# Fitting a nanobody to the helical surface of a Sel1 repeat protein

A surface that mixes hydrophobic and polar groups poses a double problem: a binder must cover the former while replacing the hydrogen bonds that the latter make with water. The site considered here, on a Sel1 repeat family protein from Eubacteriales, is of this kind, with aromatic and aliphatic side chains lying among amides and charges on helices and adjoining loops. The binder is a 126-residue nanobody. All structures and binding effects described here are computed, and none is an experimental finding.

Target sequence: MESYYRLQYEILRLIDDGKISEAQQYLWKKVHQQDTDALAIIGFLYFYGVGLKKDEQKGKKILQEAVQKGNVVAADFIKNIE

Starting nanobody: QVQLQESGGGLVQAGGSLTLSCAVSGLTSSVKIMGWFRQAPGKEREFVAAITWSSGSTYYTDSVKGRFTISRDNAKNTVFLQMNSLKPEDTAVYYCAALLTPLIIVIRRPDGYDYWGQGTQVTVSS

Co-folded model of the target and the binder:
């Protein structure tokens, strides 16, 4: 949970600085390293439109992939919205 | 369900202080982040402050930094907003809000929060 919060802090800082491309690259690098928290965060960025165009359908699909990979935060979120 | 009830609002002179409270009830173990928002007449609801339930990390909008303090009492399921050095532009209805997902990326966004209180009026006279 601490690393999950730390990842979000870094992403939000980058987005606040107008560095959305850097934020996305950082997250996808972590996903390549099998970080399911990073995958969930990408899903949330799309779902809410944080730093990028809102796309709830794409966000939900990515979050469901994170659920399949065992991410608990994504699983709880999907349960709450269904 | 989570229920939120604000209290502590009122009329205060500029330079004065108020403490707002938000009582949290229902599925309180599900709450991850608590926030305070405010809405002045004719304006959109805006972020004031937030606190993470577990770690106690705090976030503030720039205009209240150094004047407002958010805190929590987990034993009483209560969140506080201490407001010092109040200004007429702080006049608004203040809302507490609860976020059940640990989402820092939406912490300043009203559309990220799941449950809302009814609001308490704060009026700061010059």
């Amino acid at each position: 949970m601490e690393s999950y919060y730390r990842l979000q802090y870094e992403i939000l800082r980058l987005i606040d600085d107008g560095k959305i491309s850097e934020a996305q690259q950082y997250l996808w690098k972590k996903v390549h390293q099998q970080d399911t928290d990073a995958l969930a965060i990408i899903g949330f960025l799309y779902f809410y439109g944080v730093g990028l165009k809102k796309d709830e359908q794409k966000g939900k699909k990515i979050l469901q992939e994170a659920v399949q990979k065992g991410n608990v935060v994504a699983a709880d979120f999907i349960k709450n919205i269904e | 369900q989570v229920q939120l009830q604000e209290s502590g609002g009122g009329l205060v002179q500029a330079g004065g202080s108020l403490t707002l409270s938000c009582a949290v009830s229902g599925l309180t173990s599900s709450v991850k982040i608590m926030g305070w928002f405010r809405q002045a007449p004719g304006k959109e609801r805006e972020f004031v402050a937030a606190i993470t339930w577990s770690s106690g990390s705090t976030y503030y909008t720039d205009s209240v930094k150094g004047r407002f303090t958010i805190s929590r009492d987990n034993a009483k399921n209560t969140v506080f907003l201490q407001m010092n050095s109040l200004k007429p532009e702080d006049t608004a209805v203040y809302y507490c809000a609860a976020l059940l997902t640990p989402l820092i990326i939406v912490i300043r966004r009203p559309d990220g929060y799941d449950y809302w209180g009814q609001g308490t009026q704060v009026t700061v006279s010059s």

Residues are numbered sequentially along each chain, without an antibody numbering scheme, and every edit is to the binder. At the start, the binder's CDR3 loop supplies most of the interface. Its residues 101 to 106 lie against target side chains including Y5, Q8, F44 and Y48, while its R108 forms a salt bridge with target D16. Each candidate is built from, and compared with, the best design so far, called the current lead.

## T28V + T101F

In the T28V + T101F variant, the interaction with the target is predicted to be strengthened. Binder position 28, in CDR1, makes no steady contact as either residue. In CDR3, T101 packs against target F44 and F77, whereas F101 gives up F44 and spans D76, F77 and N80. Binder L103 also loses target Y48. The broad phenyl ring plausibly covers this helix better than threonine, although the edits are not tested separately. Both enter the current lead.

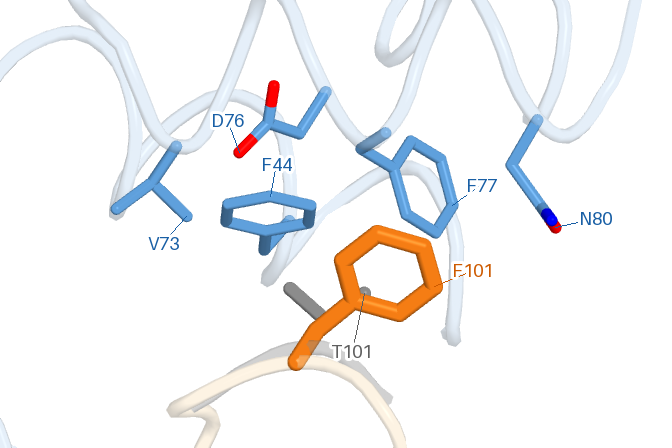
T101F beside target F44, V73, D76, F77 and N80, with the old side chain in gray, the new one in orange and target residues in blue. The close-ups each come from a single predicted structure, whose polar contacts are dashed; only those that persist from model to model count as bonds in the text.

## S57T + R109K

Relative to the current lead, S57T + R109K is predicted to disfavor complex formation. Position 57, in CDR2, stays without steady contact. K109 keeps the arginine's packing on target V50, but its hydrogen bond moves from the backbone of target Y48 to that of G49. Binder D111 gains a salt bridge with target K54, among other additions, so the contacts do not explain the decline. Neither edit is kept.

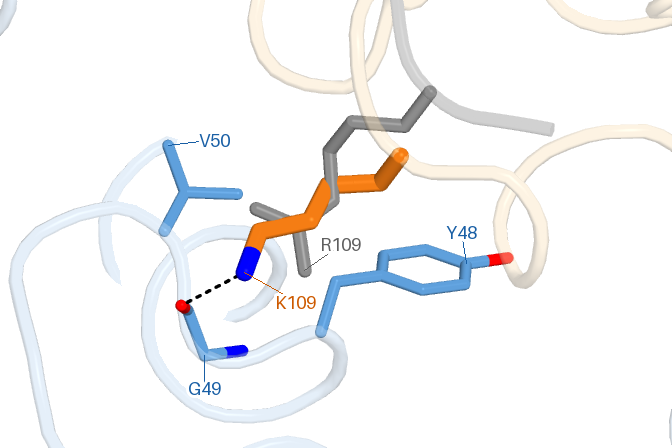
R109K beside target Y48, G49 and V50.

## S57T + R109K + G112A

The S57T + R109K + G112A form is expected to grip the target about as tightly as the current lead. It differs from the preceding candidate only at CDR3 position 112, so the recovery can be assigned to G112A. Glycine only grazes target Y48, whereas alanine packs against it, as binder D111 now does too. A methyl group seems to suit this ring, though binder P102 loses its packing on target Y4 and binder I105 on F44. The lead is unchanged.

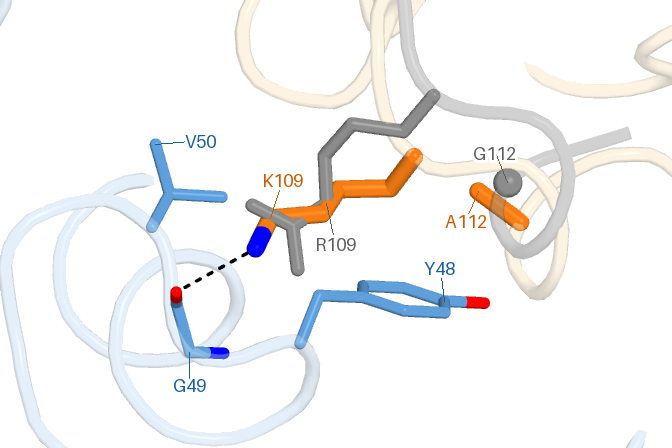
R109K and G112A beside target Y48, G49 and V50.

## F101Y + L103P + R109I

With the current lead as the baseline, F101Y + L103P + R109I sharply lowers predicted affinity. No reliable binding arrangement emerges, so only the former contacts can guide interpretation. Proline replaces the leucine lying on target F44 and constrains the backbone, isoleucine lacks arginine's side-chain donors for the target Y48 backbone, and tyrosine adds a hydroxyl near target F77. Any of these could contribute, and none is kept.

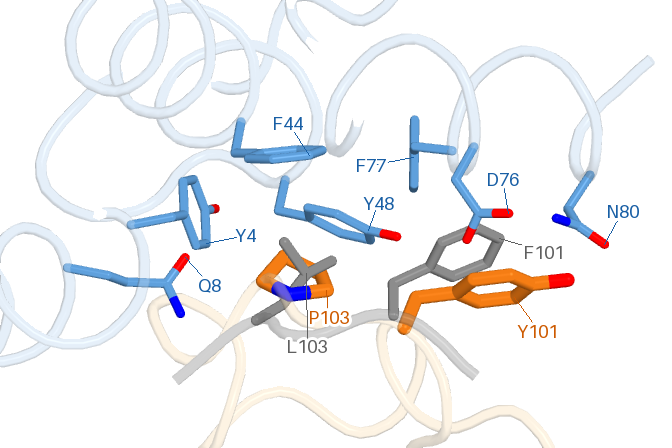
F101Y and L103P with target Y4, Q8, F44, Y48, D76, F77 and N80.

## L103F + I104T

In the model, L103F + I104T looks like a major downgrade, with no dependable placement on the target. In the lead, I104 packs against target Y5 and Q8, and its backbone hydrogen-bonds to Q8. Threonine keeps the branching but offers less hydrophobic surface, while a rigid ring at 103 may fit poorly against target F44. Both edits are dropped.

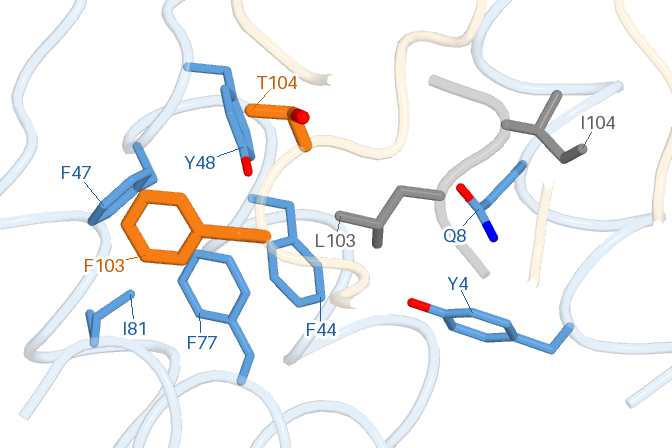
L103F and I104T, laid onto the earlier design's pose, with target residues including Q8, F44 and Y48.

## I104K + V106S + R109N

The I104K + V106S + R109N variant is predicted to bind far worse, and its position on the target is unresolved. A charge replaces the isoleucine on target Y5, a small hydroxyl side chain replaces the valine on target Y48, and a shorter amide replaces the arginine at target V50. Loss of hydrophobic cover is a likely cause. The lead stands.

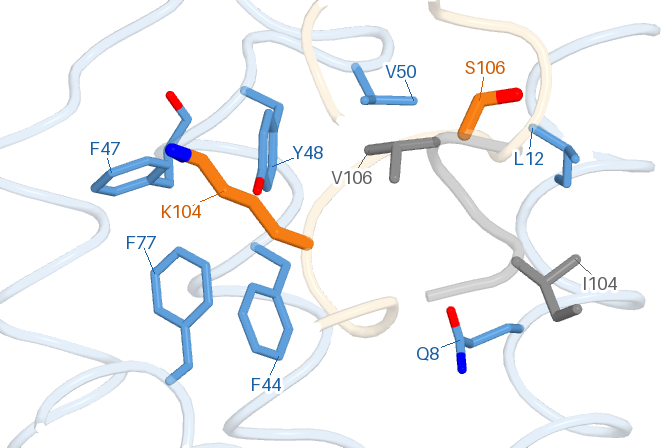
I104K and V106S, laid onto the earlier design's pose, with target residues including Q8, L12 and Y48.

## P102V + L103K + G112D

In the P102V + L103K + G112D variant, the modelled interaction is greatly weakened, leaving no trustworthy complex. The lead's P102 nestles among target M1, Y4, Y5 and V73, with its backbone bonded to Q8. Valine may loosen that turn, while the other edits bring charges toward target F44 and Y48, where shedding water could be costly. The candidate is discarded.

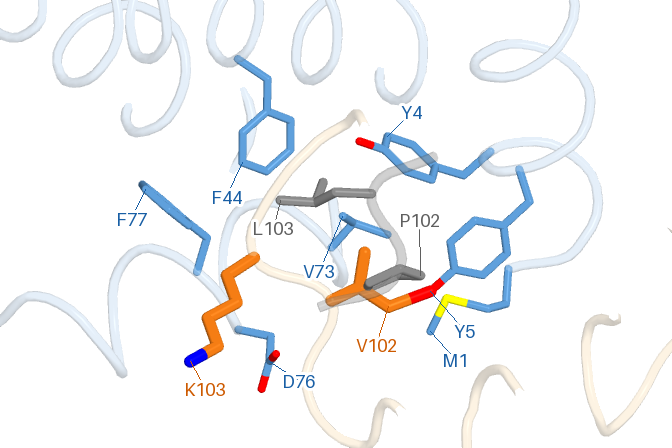
P102V and L103K with target residues including Y4, Y5, F44 and V73.

## V106P + G112N

Relative to the current lead, V106P + G112N seems to disfavor complex formation strongly, and no convincing pose is predicted. Both positions face target Y48. Proline removes a backbone NH and may reshape the loop, while asparagine puts a larger, polar group where alanine was accommodated. Neither is carried forward.

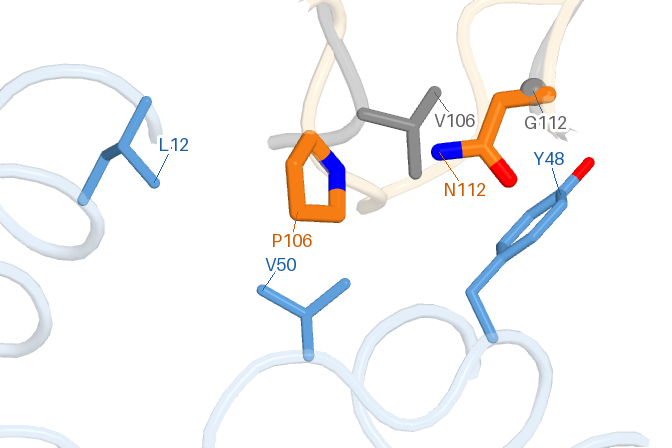
V106P and G112N, laid onto the earlier design's pose, with target L12, Y48 and V50.

## L103Y + I104L + R109Y

The L103Y + I104L + R109Y form is predicted to grip the target much less tightly, with no settled binding mode. Phenol rings replace the flexible side chains at target F44 and V50, and leucine shifts the branch point of the residue on target Y5 and Q8. All three can still offer nonpolar surface, which suggests that shape matters as well. The lead is retained.

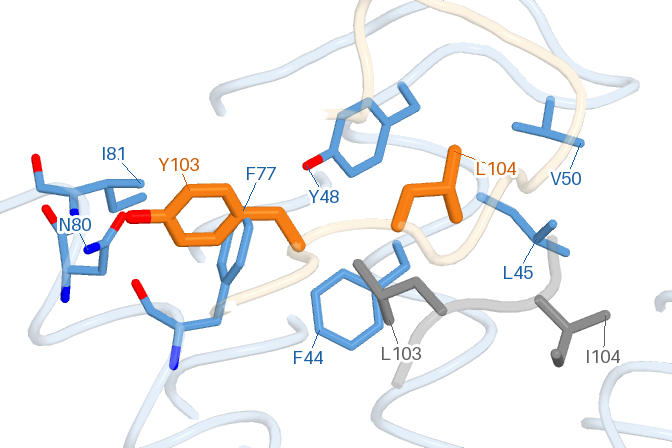
I104L and L103Y, laid onto the earlier design's pose, with target residues including F44, L45 and Y48.

## F101L + L103I + I105L

Against the current lead, F101L + L103I + I105L lowers predicted affinity. L101 keeps target D76 and F77 but no longer reaches N80, and I103 adds F77 to its contact with F44. L105 retains target Q8 and L45 while trading F44 for I11 and I41, and binder P102 loses target M1. These conservative edits preserve a defined complex, but the redistributed packing appears less favorable. They are not adopted.

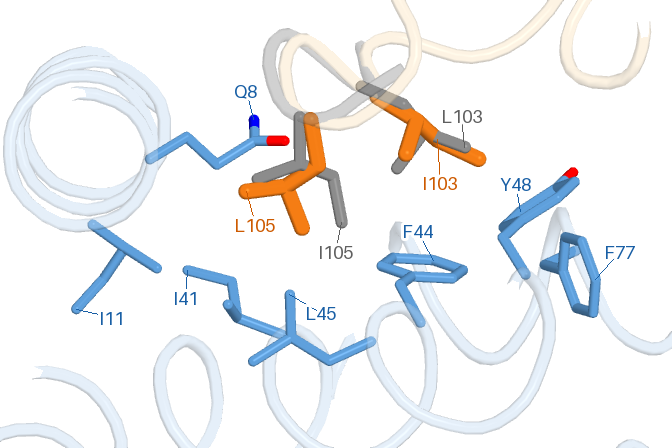
I105L and L103I with target residues including Q8, I11, I41, F44, L45 and F77.

## S57T + I107A + G112A

By computation, S57T + I107A + G112A looks like an upgrade. Where serine made no steady contact, T57 packs on target Y9 and hydrogen-bonds to it, including through the backbone. Nearby, binder Y59 gains packing on target L12 and D16 and a hydrogen bond to D16. A112 again meets target Y48, while binder I105 loses target F44.

Position 107 has no steady contact before or after. Since T57 did not engage in earlier candidates, I107A or the retained R109 may indirectly help CDR2 settle onto the target. All three edits join the current lead.

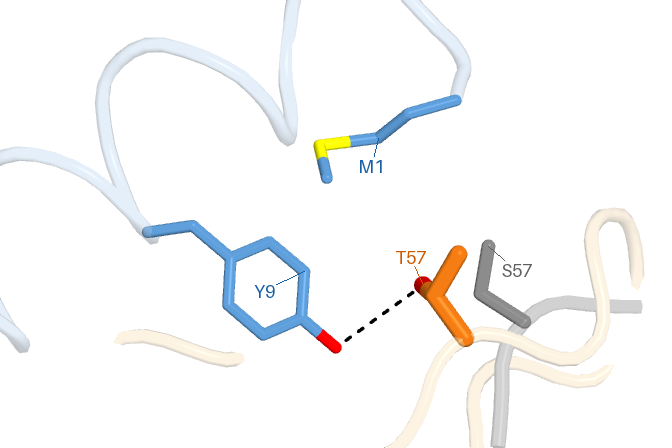
S57T beside target M1 and Y9.

## T52V + P102V

The T52V + P102V variant is expected to bind much worse. In CDR2, valine lacks threonine's hydroxyl and loses its packing on target Y5. V102 keeps the backbone bond to target Q8 and gains Y4, but loses V73. Binder T57 also gives up its backbone bond to target Y9, and binder Y59 moves from target D16 to Y9. The pair seems to disturb the joint seating of both loops, and it is set aside.

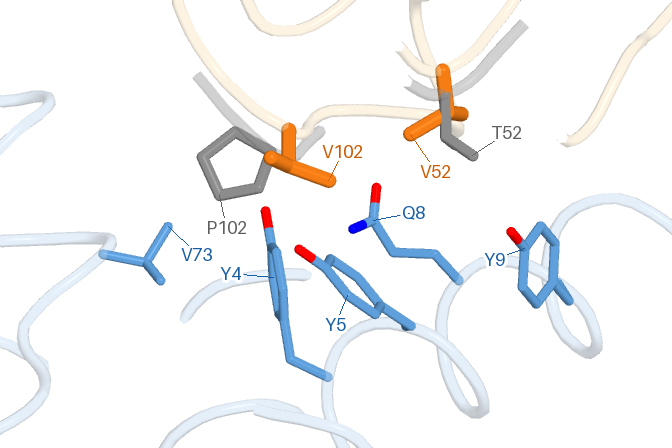
P102V and T52V with target Y4, Y5, Q8, Y9 and V73.

## Y59F + P102W + R108N

In the Y59F + P102W + R108N variant, the interaction is predicted to be severely weakened. F59 lacks the hydroxyl that bonded to target D16, N108 lacks the charge that paired with it, and neither keeps a steady contact. Bulky W102 retains target Y5 but loses V73 and the backbone bond to Q8, and the binder shifts on the surface. Abandoning both polar anchors probably contributes. The lead is unchanged.

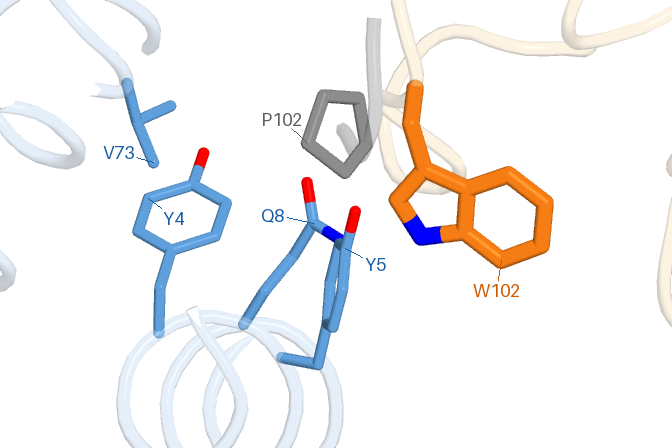
P102W beside target Y4, Y5, Q8 and V73.

## L103M + I105M

Relative to the current lead, L103M + I105M is predicted to disfavor complex formation heavily, yielding no credible pose. The lead's L103 rests on target F44 and V73, and its I105 among target Q8, I11, L12 and L45. Methionine is hydrophobic but unbranched and more flexible, so it may hold this packing less well. Neither edit is kept.

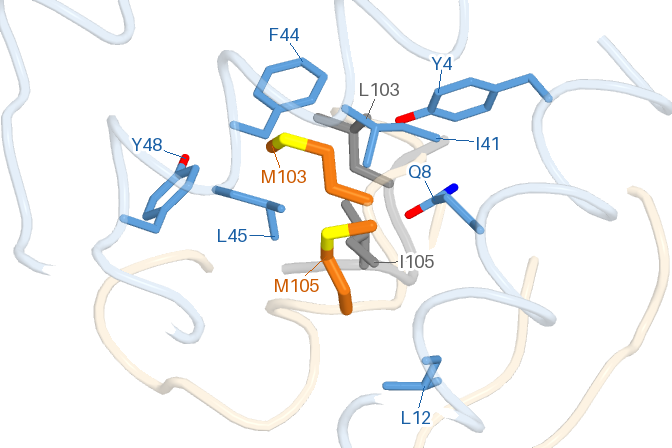
I105M and L103M with target residues including Q8, L12, F44 and L45.

## R109K + D114N

The R109K + D114N form is predicted to grip the target more tightly. K109 preserves packing on target Y48 and V50 and again moves the hydrogen bond to the G49 backbone. The arginine's close approach to the like charge of target K54 disappears, which may relieve repulsion. In CDR3, neutral N114 just brushes target N80, where aspartate had no steady contact.

Earlier candidates with R109K did not improve on their lead, so the gain may depend on D114N or on the changed background. Both edits enter the current lead.

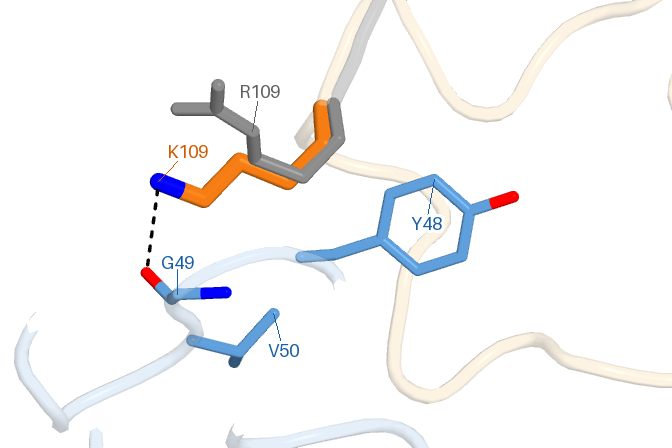
R109K beside target Y48, G49 and V50.

## Y59T + R108Y + K109W

Taking the current lead as the baseline, Y59T + R108Y + K109W greatly lowers computed affinity, and no reliable complex remains. Threonine is probably too short to bond to target D16, tyrosine cannot replace the salt bridge to it, and tryptophan puts a bulky ring where lysine reached the target G49 backbone. None is carried forward.

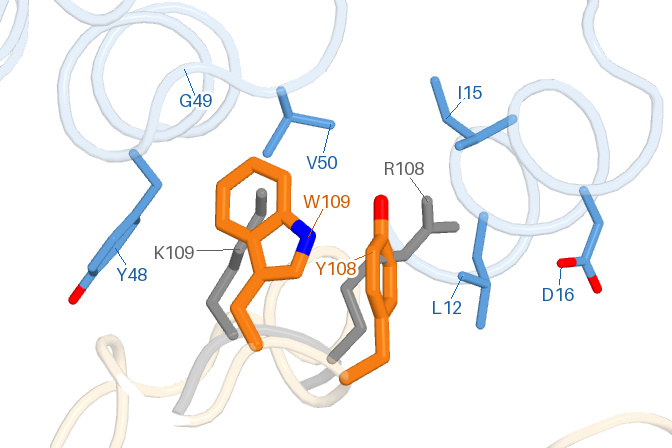
K109W and R108Y with target residues including D16, Y48, G49 and V50.

## Y59V + L103F + A112Y

In the model, Y59V + L103F + A112Y looks like a steep downgrade, with no well-defined pose. Valine cannot reproduce the tyrosine's bond to target D16. The new rings may crowd the spaces that leucine fills among target Y4, F44 and V73 and that alanine fills beside target Y48. The lead stands.

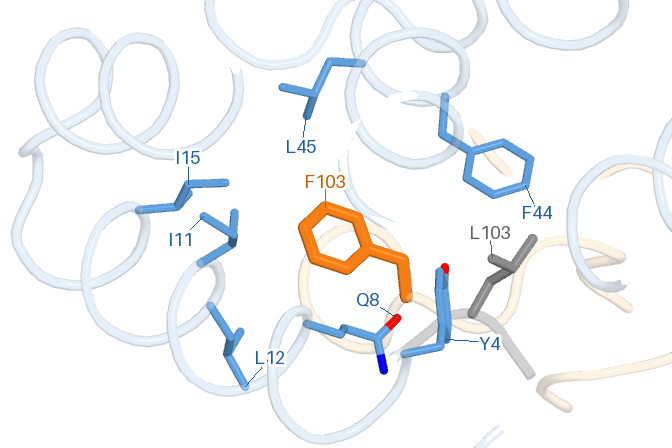
L103F with target residues including Y4, Q8, F44 and L45.

## P102R + A112K

The P102R + A112K variant is predicted to bind far worse. R102 keeps proline's target contacts and adds M1 and a backbone bond to Y4, while K112 still packs on target Y48, so local contacts do not explain the result. Binder T57 and T58, however, lose their hydrogen bonds to target Y9, suggesting that changes in CDR3 can unseat CDR2. The edits are dropped.

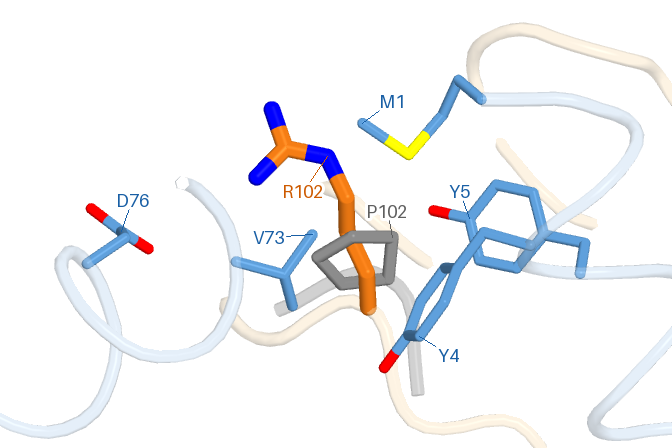
P102R beside target M1, Y4, Y5, V73 and D76.

## The resulting design

The best design overall carries T28V + S57T + T101F + I107A + R109K + G112A + D114N. It is predicted to bind far better than the starting nanobody, with a confidently modelled interface.

Final sequence: QVQLQESGGGLVQAGGSLTLSCAVSGLVSSVKIMGWFRQAPGKEREFVAAITWSSGTTYYTDSVKGRFTISRDNAKNTVFLQMNSLKPEDTAVYYCAALLFPLIIVARKPDAYNYWGQGTQVTVSS

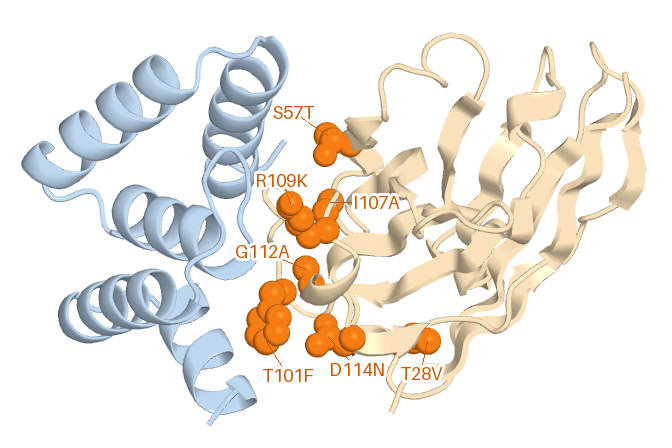
The whole final complex, with the target in pale blue, the binder in pale orange and side chains that differ from the start as orange spheres.

## What the target asks of a binder

The predictions favor a closely fitted hydrophobic CDR3 core. Binder F101 covers target D76, F77 and N80, and P102 sits among target Y4, Y5 and V73. Branched aliphatic residues follow: L103 on target F44, I104 on Y5 and Y9, I105 on I11, L12 and L45, and V106 on Y48. The backbones of binder residues 102, 104 and 105 hydrogen-bond to target Q8.

Around this core, the predictions favor specific polar partners. Binder Y59 and R108 give target D16 a hydroxyl and a positive charge, T57 and T58 bond to target Y9, and T52 rests on target Y5. Binder K109 reaches the target G49 backbone, D111 pairs with target K54, and a small alanine at 112 fits against target Y48.

The predictions disfavor replacing the binder's residues 102 to 106, even with other hydrophobic ones, as well as removing the partners of target D16 or placing large or polar side chains at binder position 112. Because these edits were made in combination, the cautions apply more firmly to the patterns than to any single substitution.